The target was an 8-oxo-dGTP diphosphatase from Thermoplasmata, with this sequence: MIVTAAIIFKGEKILIAKRRHQWEFPGGRLEKGETMEECIVREIKEELNIDIAIIKKFMVVRNEEIELHVFIARYLEGEIKLNFHQDAKWIGLEELNEHEFLPLDRKIVERLLKSKQLSQGFNNKAD

The starting design was a 72-residue helical minibinder: DRRARRARLVASLRRIVDRRFAAGFSYEEVKEAGENFLASLDVPEDIAQALYIAFRRILRRGRRRAERRRAQ

The two are predicted to dock like this:
């Protein structure tokens, strides 16, 4: 199945959301007749009540069940409301290893921690 | 077989969700019932994540149907 996720930046921090015991980068399953970008914006609004802007595609990661398309996004506005998740928080990239992530999302974390260009892309004034 | 096992668990999850929405349970009550079912499973992590995604979609669609009934 094709699923989307967003790495949502607010300044230097990123949004993570919790289901029971494990964290994820929020998103959802692609619906017929929508683009992946439309899907992400819709899912984030429905589940967390915030508005975001999509910046770029980051990666695709797969297992036997899921094809996960990951995008970089920026927080625009809104107060987080937990319409599905049990918790959500803004964390620094250095805090990622302190959290237990869902299986595919662990691969996103690994890529983020190795990718200095992503960190520079949001920490640089010229971006 | 993994695919057959996943399909049976999705069917069970759908029954849990659909029956409760039909009985007039709140979104939060239906969500909790589905979460408890998922928590009880002993399955590989990739199947567990796929079931969670299926649950989210089933739950979202059920909520939309309930909201439309109130608007009629």
């Amino acid at each position: 199945m094709i699923v989307t996720a967003a790495i949502i930046f607010k300044g230097e921090k990123i949004l993570i959301a919790k289901r029971r015991h494990q964290w994820e980068f929020p998103g959802g399953r692609l619906e017929k007749g929508e683009t992946m970008e439309e899907c992400i914006v819709r899912e984030i609004k429905e589940e967390l009540n915030i508005d975001i802007a999509i910046i770029k595609k980051f990666m695709v990661v797969r297992n036997e069940e899921i094809e996960l398309h990951v995008f970089i996004a920026r927080y625009l506005e809104g107060e987080i409301k937990l319409n599905f998740h049990q918790d959500a928080k803004w964390i620094g990239l250095e805090e990622l290893n302190e959290h237990e992530f869902l299986p595919l999302d662990r691969k996103i974390v690994e890529r983020l921690l190795k990718s200095k260009q992503l960190s520079q892309g949001f920490n640089n004034k010229a971006d | 077989d993994r695919r057959a096992r996943r399909a049976r668990l999705v069917a069970s999850l759908r029954r849990i969700v659909d029956r409760r929405f039909a009985a007039g349970f709140s979104y939060e009550e239906v969500k909790e019932a589905g979460e408890n079912f998922l928590a009880s499973l002993d399955v590989p992590e990739d199947i567990a994540q796929a079931l969670y995604i299926a649950f989210r979609r089933i739950l979202r669609r059920g909520r939309r149907r309930a909201e439309r009934r109130r608007a009629q």

The site on the target combined acidic patches (Glu43, Glu46 and Glu47; Glu64 and Glu65), basic residues (Arg19, Arg20 and Arg29) and nonpolar side chains (Met1, Val3, Ile66 and Phe84). The binder laid its third helix across this surface, with the first two helices adding contacts. All structures came from modelling, and every effect on binding was predicted from them rather than measured.

The first variant was Gln49→His + Tyr52→Thr, both in helix 3. Gln49 had rested on the target's Ile66 and hydrogen-bonded to its Asp105 and Leu104 backbone, while Tyr52 lay against target Arg19, Glu24 and Phe84. This was a poorer predicted binder than the start. It could not be positioned reliably, so the loss of the amide's bonds or the ring's bulk was only a possible cause.

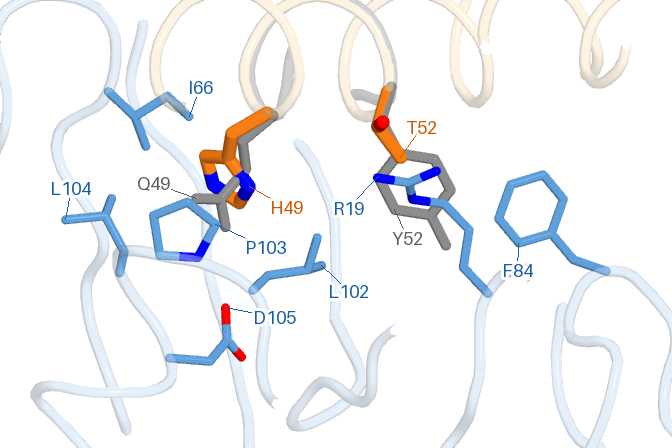
Gln49→His + Tyr52→Thr laid onto the earlier pose near target Arg19, Ile66, Phe84 and Asp105, with old side chains gray, new ones orange and target residues blue. These views use one predicted model apiece and draw its polar contacts as dashes; the text follows the consensus of the predictions, so the two can differ.

Asp46→Pro + Leu59→Ile also altered helix 3. Asp46 had touched the target's Asn63 and Glu65, close to the like charges of Glu64 and Glu65, and Leu59 had leaned on target Phe84. Predicted affinity stayed about level, and the start remained the running best. No dependable pose emerged to show how either new residue sat.

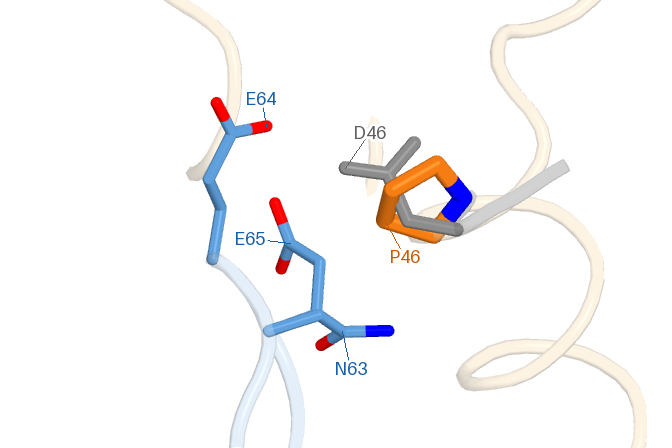
Asp46→Pro with target Asn63, Glu64 and Glu65.

In Leu38→Met + Ile47→Thr, the helix 2 leucine had made no lasting contact with the target, and Ile47 in helix 3 had rested against target Glu65. The pair made little difference to predicted binding and was dropped. The placement was uncertain, though the result hinted that isoleucine's greasy bulk contributed little.

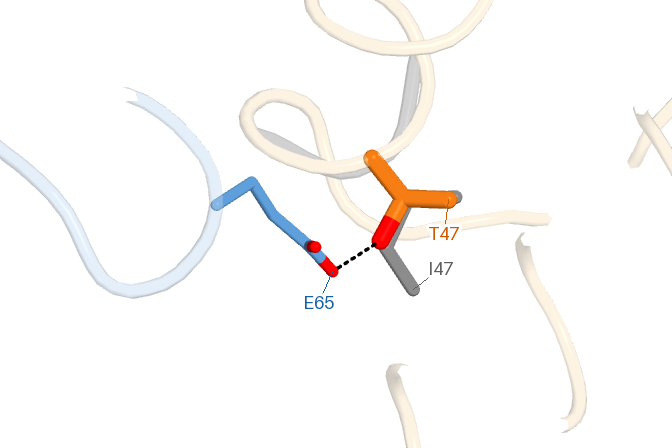
Ile47→Thr beside target Glu65.

Arg56→Tyr + Arg64→Lys replaced two helix 3 arginines. Arg56 had formed salt bridges with the target's Glu24 and Glu47 and touched its Phe84; Arg64 had paired with target Glu46, near Arg42. The modelled interface deteriorated. There was no trustworthy pose, but removing a positive charge from among glutamates was a plausible cost.

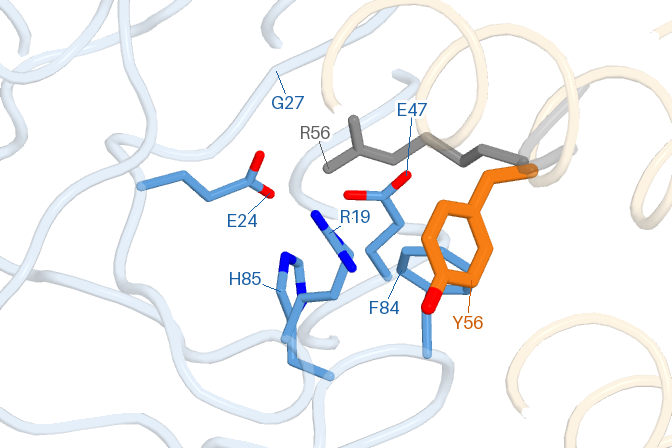
Arg56→Tyr overlaid on the earlier pose, with target Glu24, Glu47 and Phe84.

Next came Lys31→Leu + Gln49→Glu. Lys31, in helix 2, had lain against the target's Phe84 and hydrogen-bonded to its backbone, and Gln49 had bonded to target Leu104 and Asp105. The combination was predicted to diminish binding. With the pose unresolved, only chemistry offered a reason: neither new side chain normally donates a hydrogen bond, and glutamate might be repelled by Asp105.

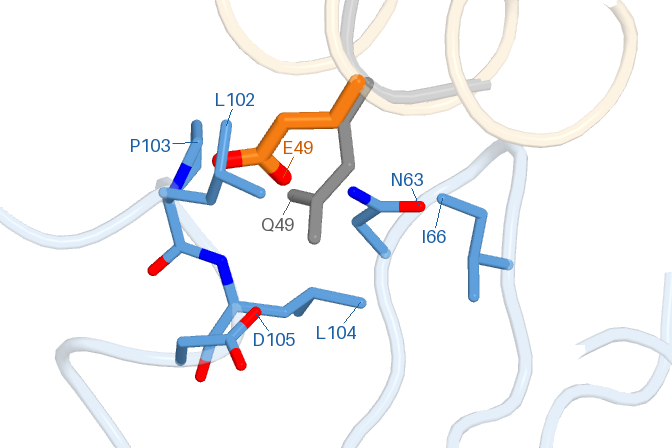
Lys31's companion replacement, Gln49→Glu, overlaid on the earlier pose near target Ile66, Leu104 and Asp105.

Asp46→Glu + Ile47→Val made conservative changes to the binder residues facing the target's Asn63, Glu64 and Glu65. Predicted affinity hardly moved, so the start stayed in place. Glu46 of the binder still touched target Asn63, and Val47 still met target Glu65. Both replacements preserved the original chemistry, which probably explained the flat result.

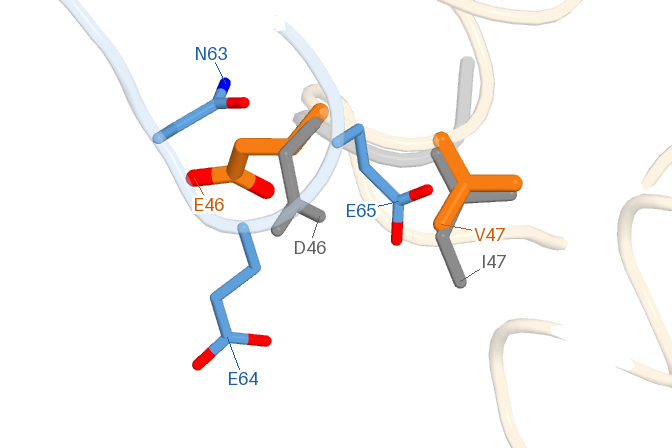
Asp46→Glu + Ile47→Val with target Asn63, Glu64 and Glu65.

Glu35→Tyr + Arg56→Lys spanned helices 2 and 3. Glu35 had only grazed the target's Arg20, Phe84 and Gln86, whereas Arg56 had bridged to target Glu24 and Glu47. Predicted affinity rose sharply, and this variant became the running best.

Tyr35 lay against target Arg20 and made a backbone hydrogen bond to it. Lys56 kept the Glu47 bridge, exchanged Glu24 for Glu43 and bonded to the target's Gly27 backbone, despite the nearby positive charge of Arg19. The binder's Glu32 also gained a salt bridge to Arg20, and its Tyr52 traded packing on target Arg19 and Phe84 for a backbone hydrogen bond to Arg19. A broad surface against Arg20 and a compact ammonium group among the acids could each have helped; their shares could not be separated.

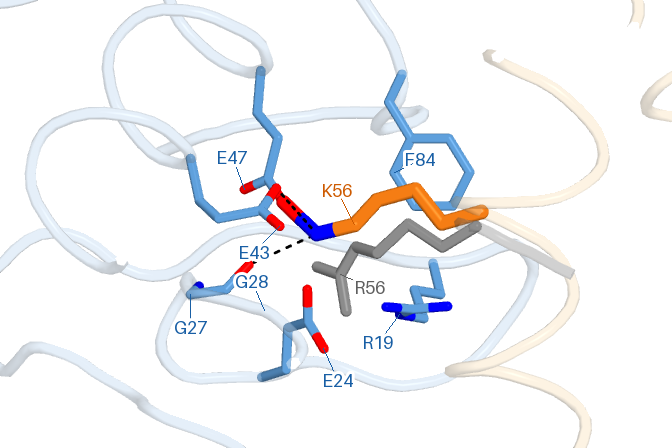
Arg56→Lys among target Arg19, Glu24, Gly27, Glu43 and Glu47.

On that new background came Glu32→Asp + Tyr35→Phe + Arg57→Glu. Glu32 and Tyr35 had both held the target's Arg20, and Arg57, in helix 3, had sat near the like charge of target Arg29. The result was a poorer predicted binder. The shorter Asp32 scarcely reached Arg20, and Phe35 touched target Arg20, Phe84 and Gln86 without the backbone bond. Glu57 appeared to swap one repulsion for another, now with target Glu31 and Glu43.

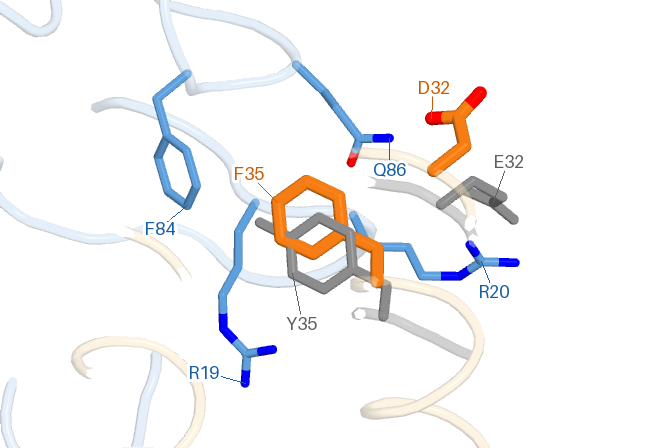
Tyr35→Phe + Glu32→Asp with target Arg19, Arg20, Phe84 and Gln86.

Arg2→Asn + Arg6→Lys changed helix 1, where Arg2 had formed salt bridges with the target's Glu64 and Glu65, and Arg6 with Glu65. The modelled interface deteriorated badly. Lys6 retained its bridge, but Asn2 had no stable contact. Farther away, the binder's Glu32 and Tyr35 lost their polar links to target Arg20, suggesting that the helix 1 arginines helped to set the whole pose.

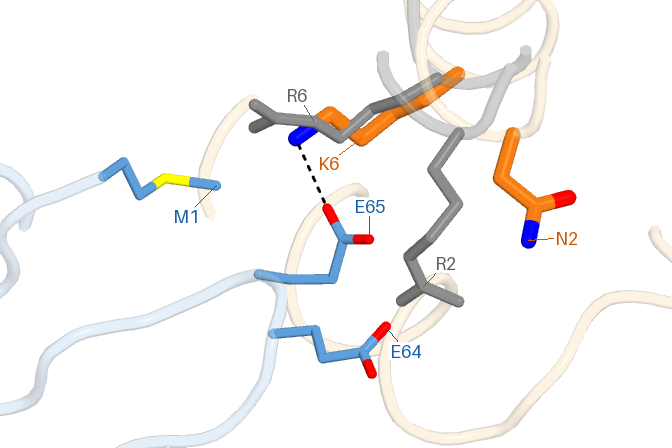
Arg6→Lys + Arg2→Asn near target Met1, Glu64 and Glu65.

Tyr35→Glu + Asp46→Glu + Gln49→Leu replaced the tyrosine on the target's Arg20, the aspartate by its Asn63 and Glu65, and the glutamine bonded to its Leu104 and Asp105. Predicted affinity fell steeply, and the model found no convincing placement. Since Asp46→Glu had been tolerated earlier, the likelier causes were the lost ring and leucine's inability to make side-chain hydrogen bonds.

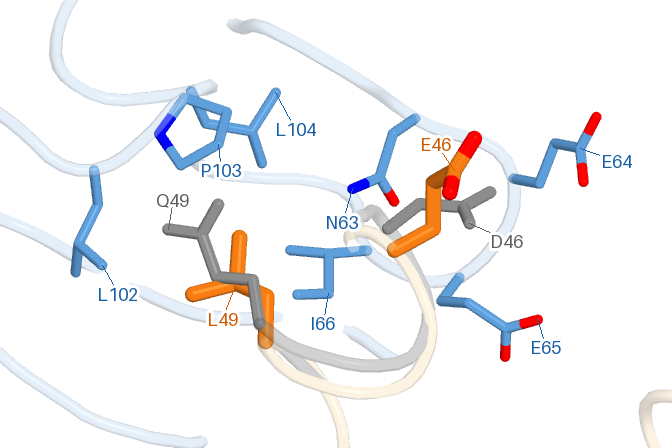
Gln49→Leu + Asp46→Glu with target Asn63, Glu65, Ile66 and Leu104.

Lys31→Met + Gln49→Ile + Lys56→Ser involved three hydrogen-bond donors to the target's backbone, at Phe84, Leu104 and Gly27 respectively. Lys56 had also paired with target Glu43 and Glu47. This was a much poorer predicted binder, with no reliable pose. Two nonpolar side chains and a short, neutral serine presumably could not reproduce those links, though no single replacement could be blamed.

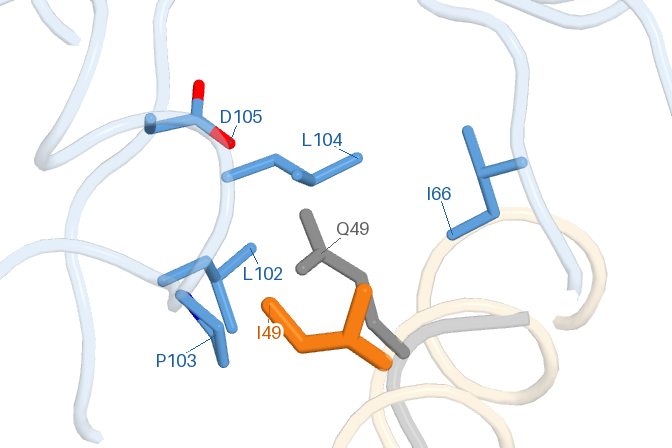
Gln49→Ile overlaid on the earlier pose near target Ile66, Leu104 and Asp105.

Asp46→Ser + Ile47→Ala + Arg57→Asn lay wholly in helix 3. Asp46 had sat near the target's Glu64 and Glu65, Ile47 against its Glu65, and Arg57 near its Arg29. Together they were predicted to boost binding, and the variant took over as the running best.

Ser46 kept a contact with target Asn63, Ala47 merely brushed Glu65, and Asn57 only skimmed Arg29 and Glu43. The binder's Arg2 even lost its bridge to target Glu65. The gain therefore seemed to come from relieving two like-charge pairings with smaller, neutral residues, although none was tested alone.

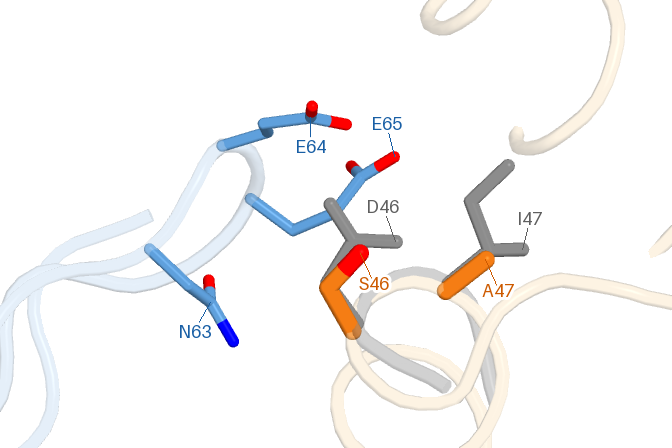
Asp46→Ser + Ile47→Ala beside target Asn63, Glu64 and Glu65.

Asn36→Asp + Gln49→His + Ala54→Ser followed. Asn36, in helix 2, had hydrogen-bonded to the target's Arg20, Gln49 had bonded to its Leu104 and Asp105, and Ala54 had no regular partner. Predicted binding was essentially unchanged, and the replacements were not kept. Asp36 formed a salt bridge with Arg20, while Ser54 just reached target Met1 and Arg29. His49 gave up the hydrogen bonds but nestled against target Ile66, Leu102, Pro103 and Leu104, so gains and losses may have cancelled.

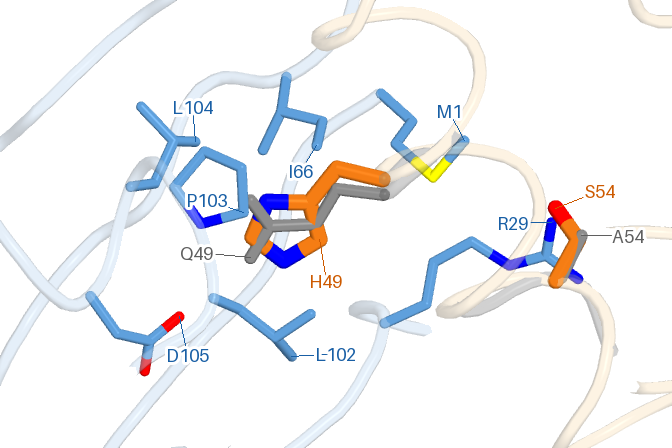
Gln49→His + Ala54→Ser with target Met1, Arg29, Ile66, Leu102 and Leu104.

In Glu32→Asp + Ala47→Lys, the glutamate had bridged to the target's Arg20 and the alanine had been in faint contact with its Glu65. Predicted affinity fell a long way. Lys47 did form a salt bridge with Glu65, but Asp32 again fell short of Arg20, and the binder's Arg2 and Arg6 lost their packing on target Glu64 and Met1. The new charge pair apparently could not repay those losses.

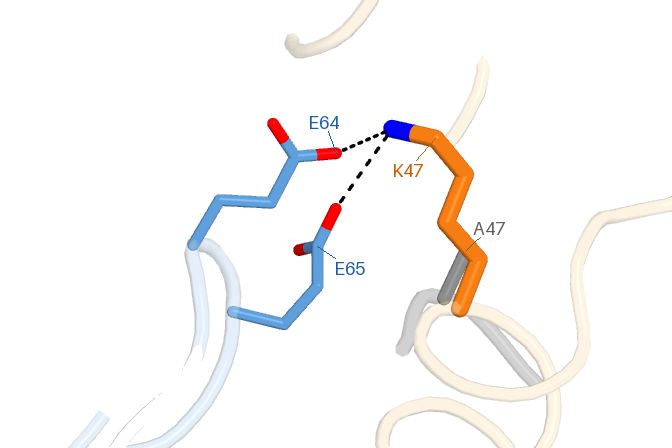
Ala47→Lys next to target Glu64 and Glu65.

Ala47→Lys + Tyr52→Val changed the alanine by the target's Glu65 and the tyrosine that had a backbone hydrogen bond to its Arg19. The pair was predicted to diminish binding greatly. Lys47 hardly met Glu65 this time, Val52 touched Arg19 without the bond, and the binder's Lys56 lost its bridge to target Glu43. As with threonine earlier, a small branched residue may have been a poor stand-in for the ring, though the lysine could also have contributed.

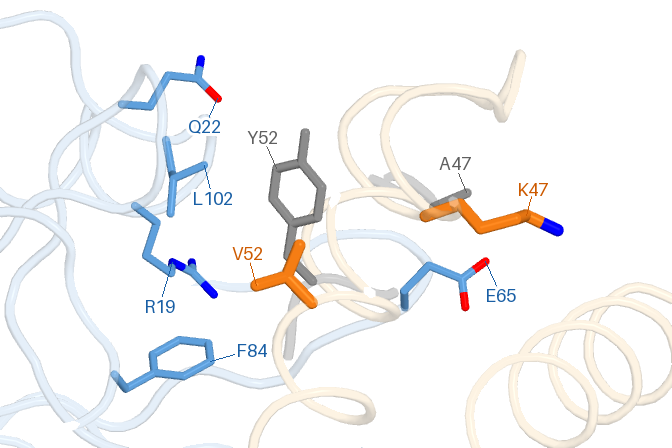
Tyr52→Val + Ala47→Lys with target Arg19, Glu65 and Phe84.

Asn36→Asp + Ala47→Lys + Gln49→His revisited the binder residues facing the target's Arg20, Glu65 and Leu104–Asp105, respectively. The modelled interface deteriorated. Asp36 again bridged to Arg20 and His49 again lay on target Ile66, Leu102 and Leu104, but Lys47 made little contact. Helix 1 lost packing, and the binder's Glu45 lost its bridge to target Arg106. Because the other two replacements had been tolerated alongside Ala54→Ser, Lys47 was the likeliest cause.

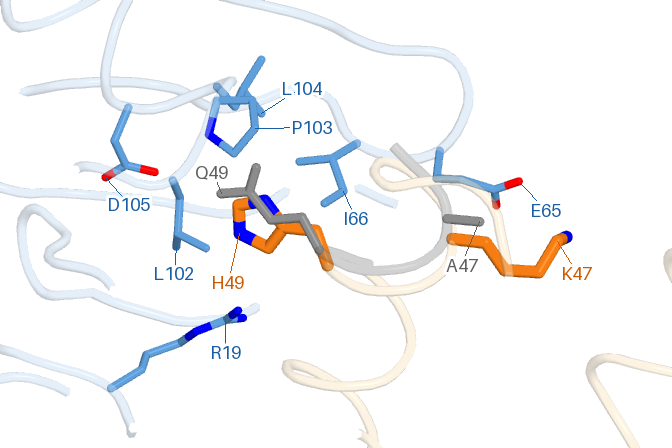
Gln49→His + Ala47→Lys with target Glu65, Ile66, Leu102 and Leu104.

Lys31→Gln + Ala47→His replaced the lysine that lay on and bonded to the target's Phe84, and the alanine beside its Glu65. Predicted affinity fell. Gln31 kept the backbone bond and added one to target Gln86, while His47 hydrogen-bonded to Glu65. These extra bonds did not explain the decline, though Lys31's packing on Phe84 was gone, as was that of the binder's Arg6 on target Met1.

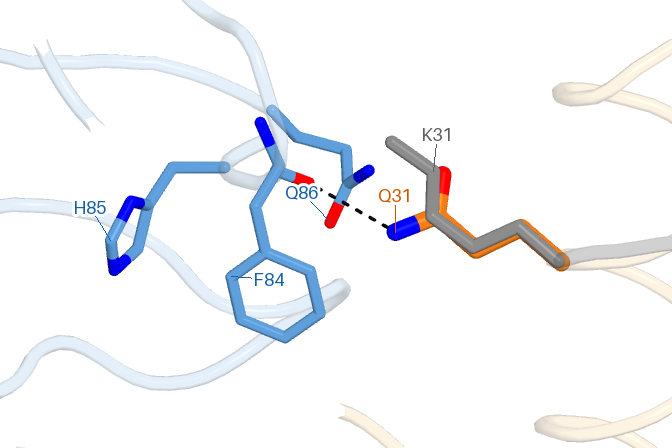
Lys31→Gln with target Phe84, His85 and Gln86.

The best design overall carried Glu35→Tyr + Asp46→Ser + Ile47→Ala + Arg56→Lys + Arg57→Asn. It was a far better predicted binder than the start, with a confidently modelled interface, and its sequence was: DRRARRARLVASLRRIVDRRFAAGFSYEEVKEAGYNFLASLDVPESAAQALYIAFKNILRRGRRRAERRRAQ

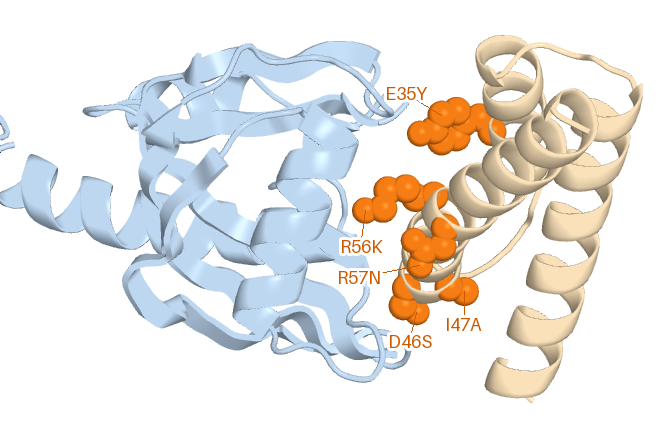
The final complex, with the target pale blue, the binder pale orange and side chains that differ from the start as orange spheres.

For this target, the predictions favored a helix 3 with positive charges facing the acids: binder Lys56 for target Glu43 and Glu47, and Arg60 for target Glu31, Glu43 and Glu46. Along that helix, Gln49 supplied hydrogen bonds to the target's Leu104 and Asp105, with histidine tolerated in one combination. Tyr52 bonded to target Arg19, while nonpolar Ala50, Ile53 and Leu59 covered the target's Ile66, Met1, Val3 and Phe84. In helix 2, the preferred arrangement surrounded target Arg20 with Glu32, Tyr35 and Asn36 or Asp36, and kept Lys31 on target Phe84. Arg2 and Arg6 held helix 1 against target Glu64 and Glu65.

The predictions also favored small, neutral residues at binder positions 46, 47 and 57. They argued against lysine or histidine at 47, acidic or aliphatic residues at 49, a shortened acid at 32, small branched residues at 52 and loss of the positive charge at 2 or 56. All of these preferences came from combined replacements, so each was an inference.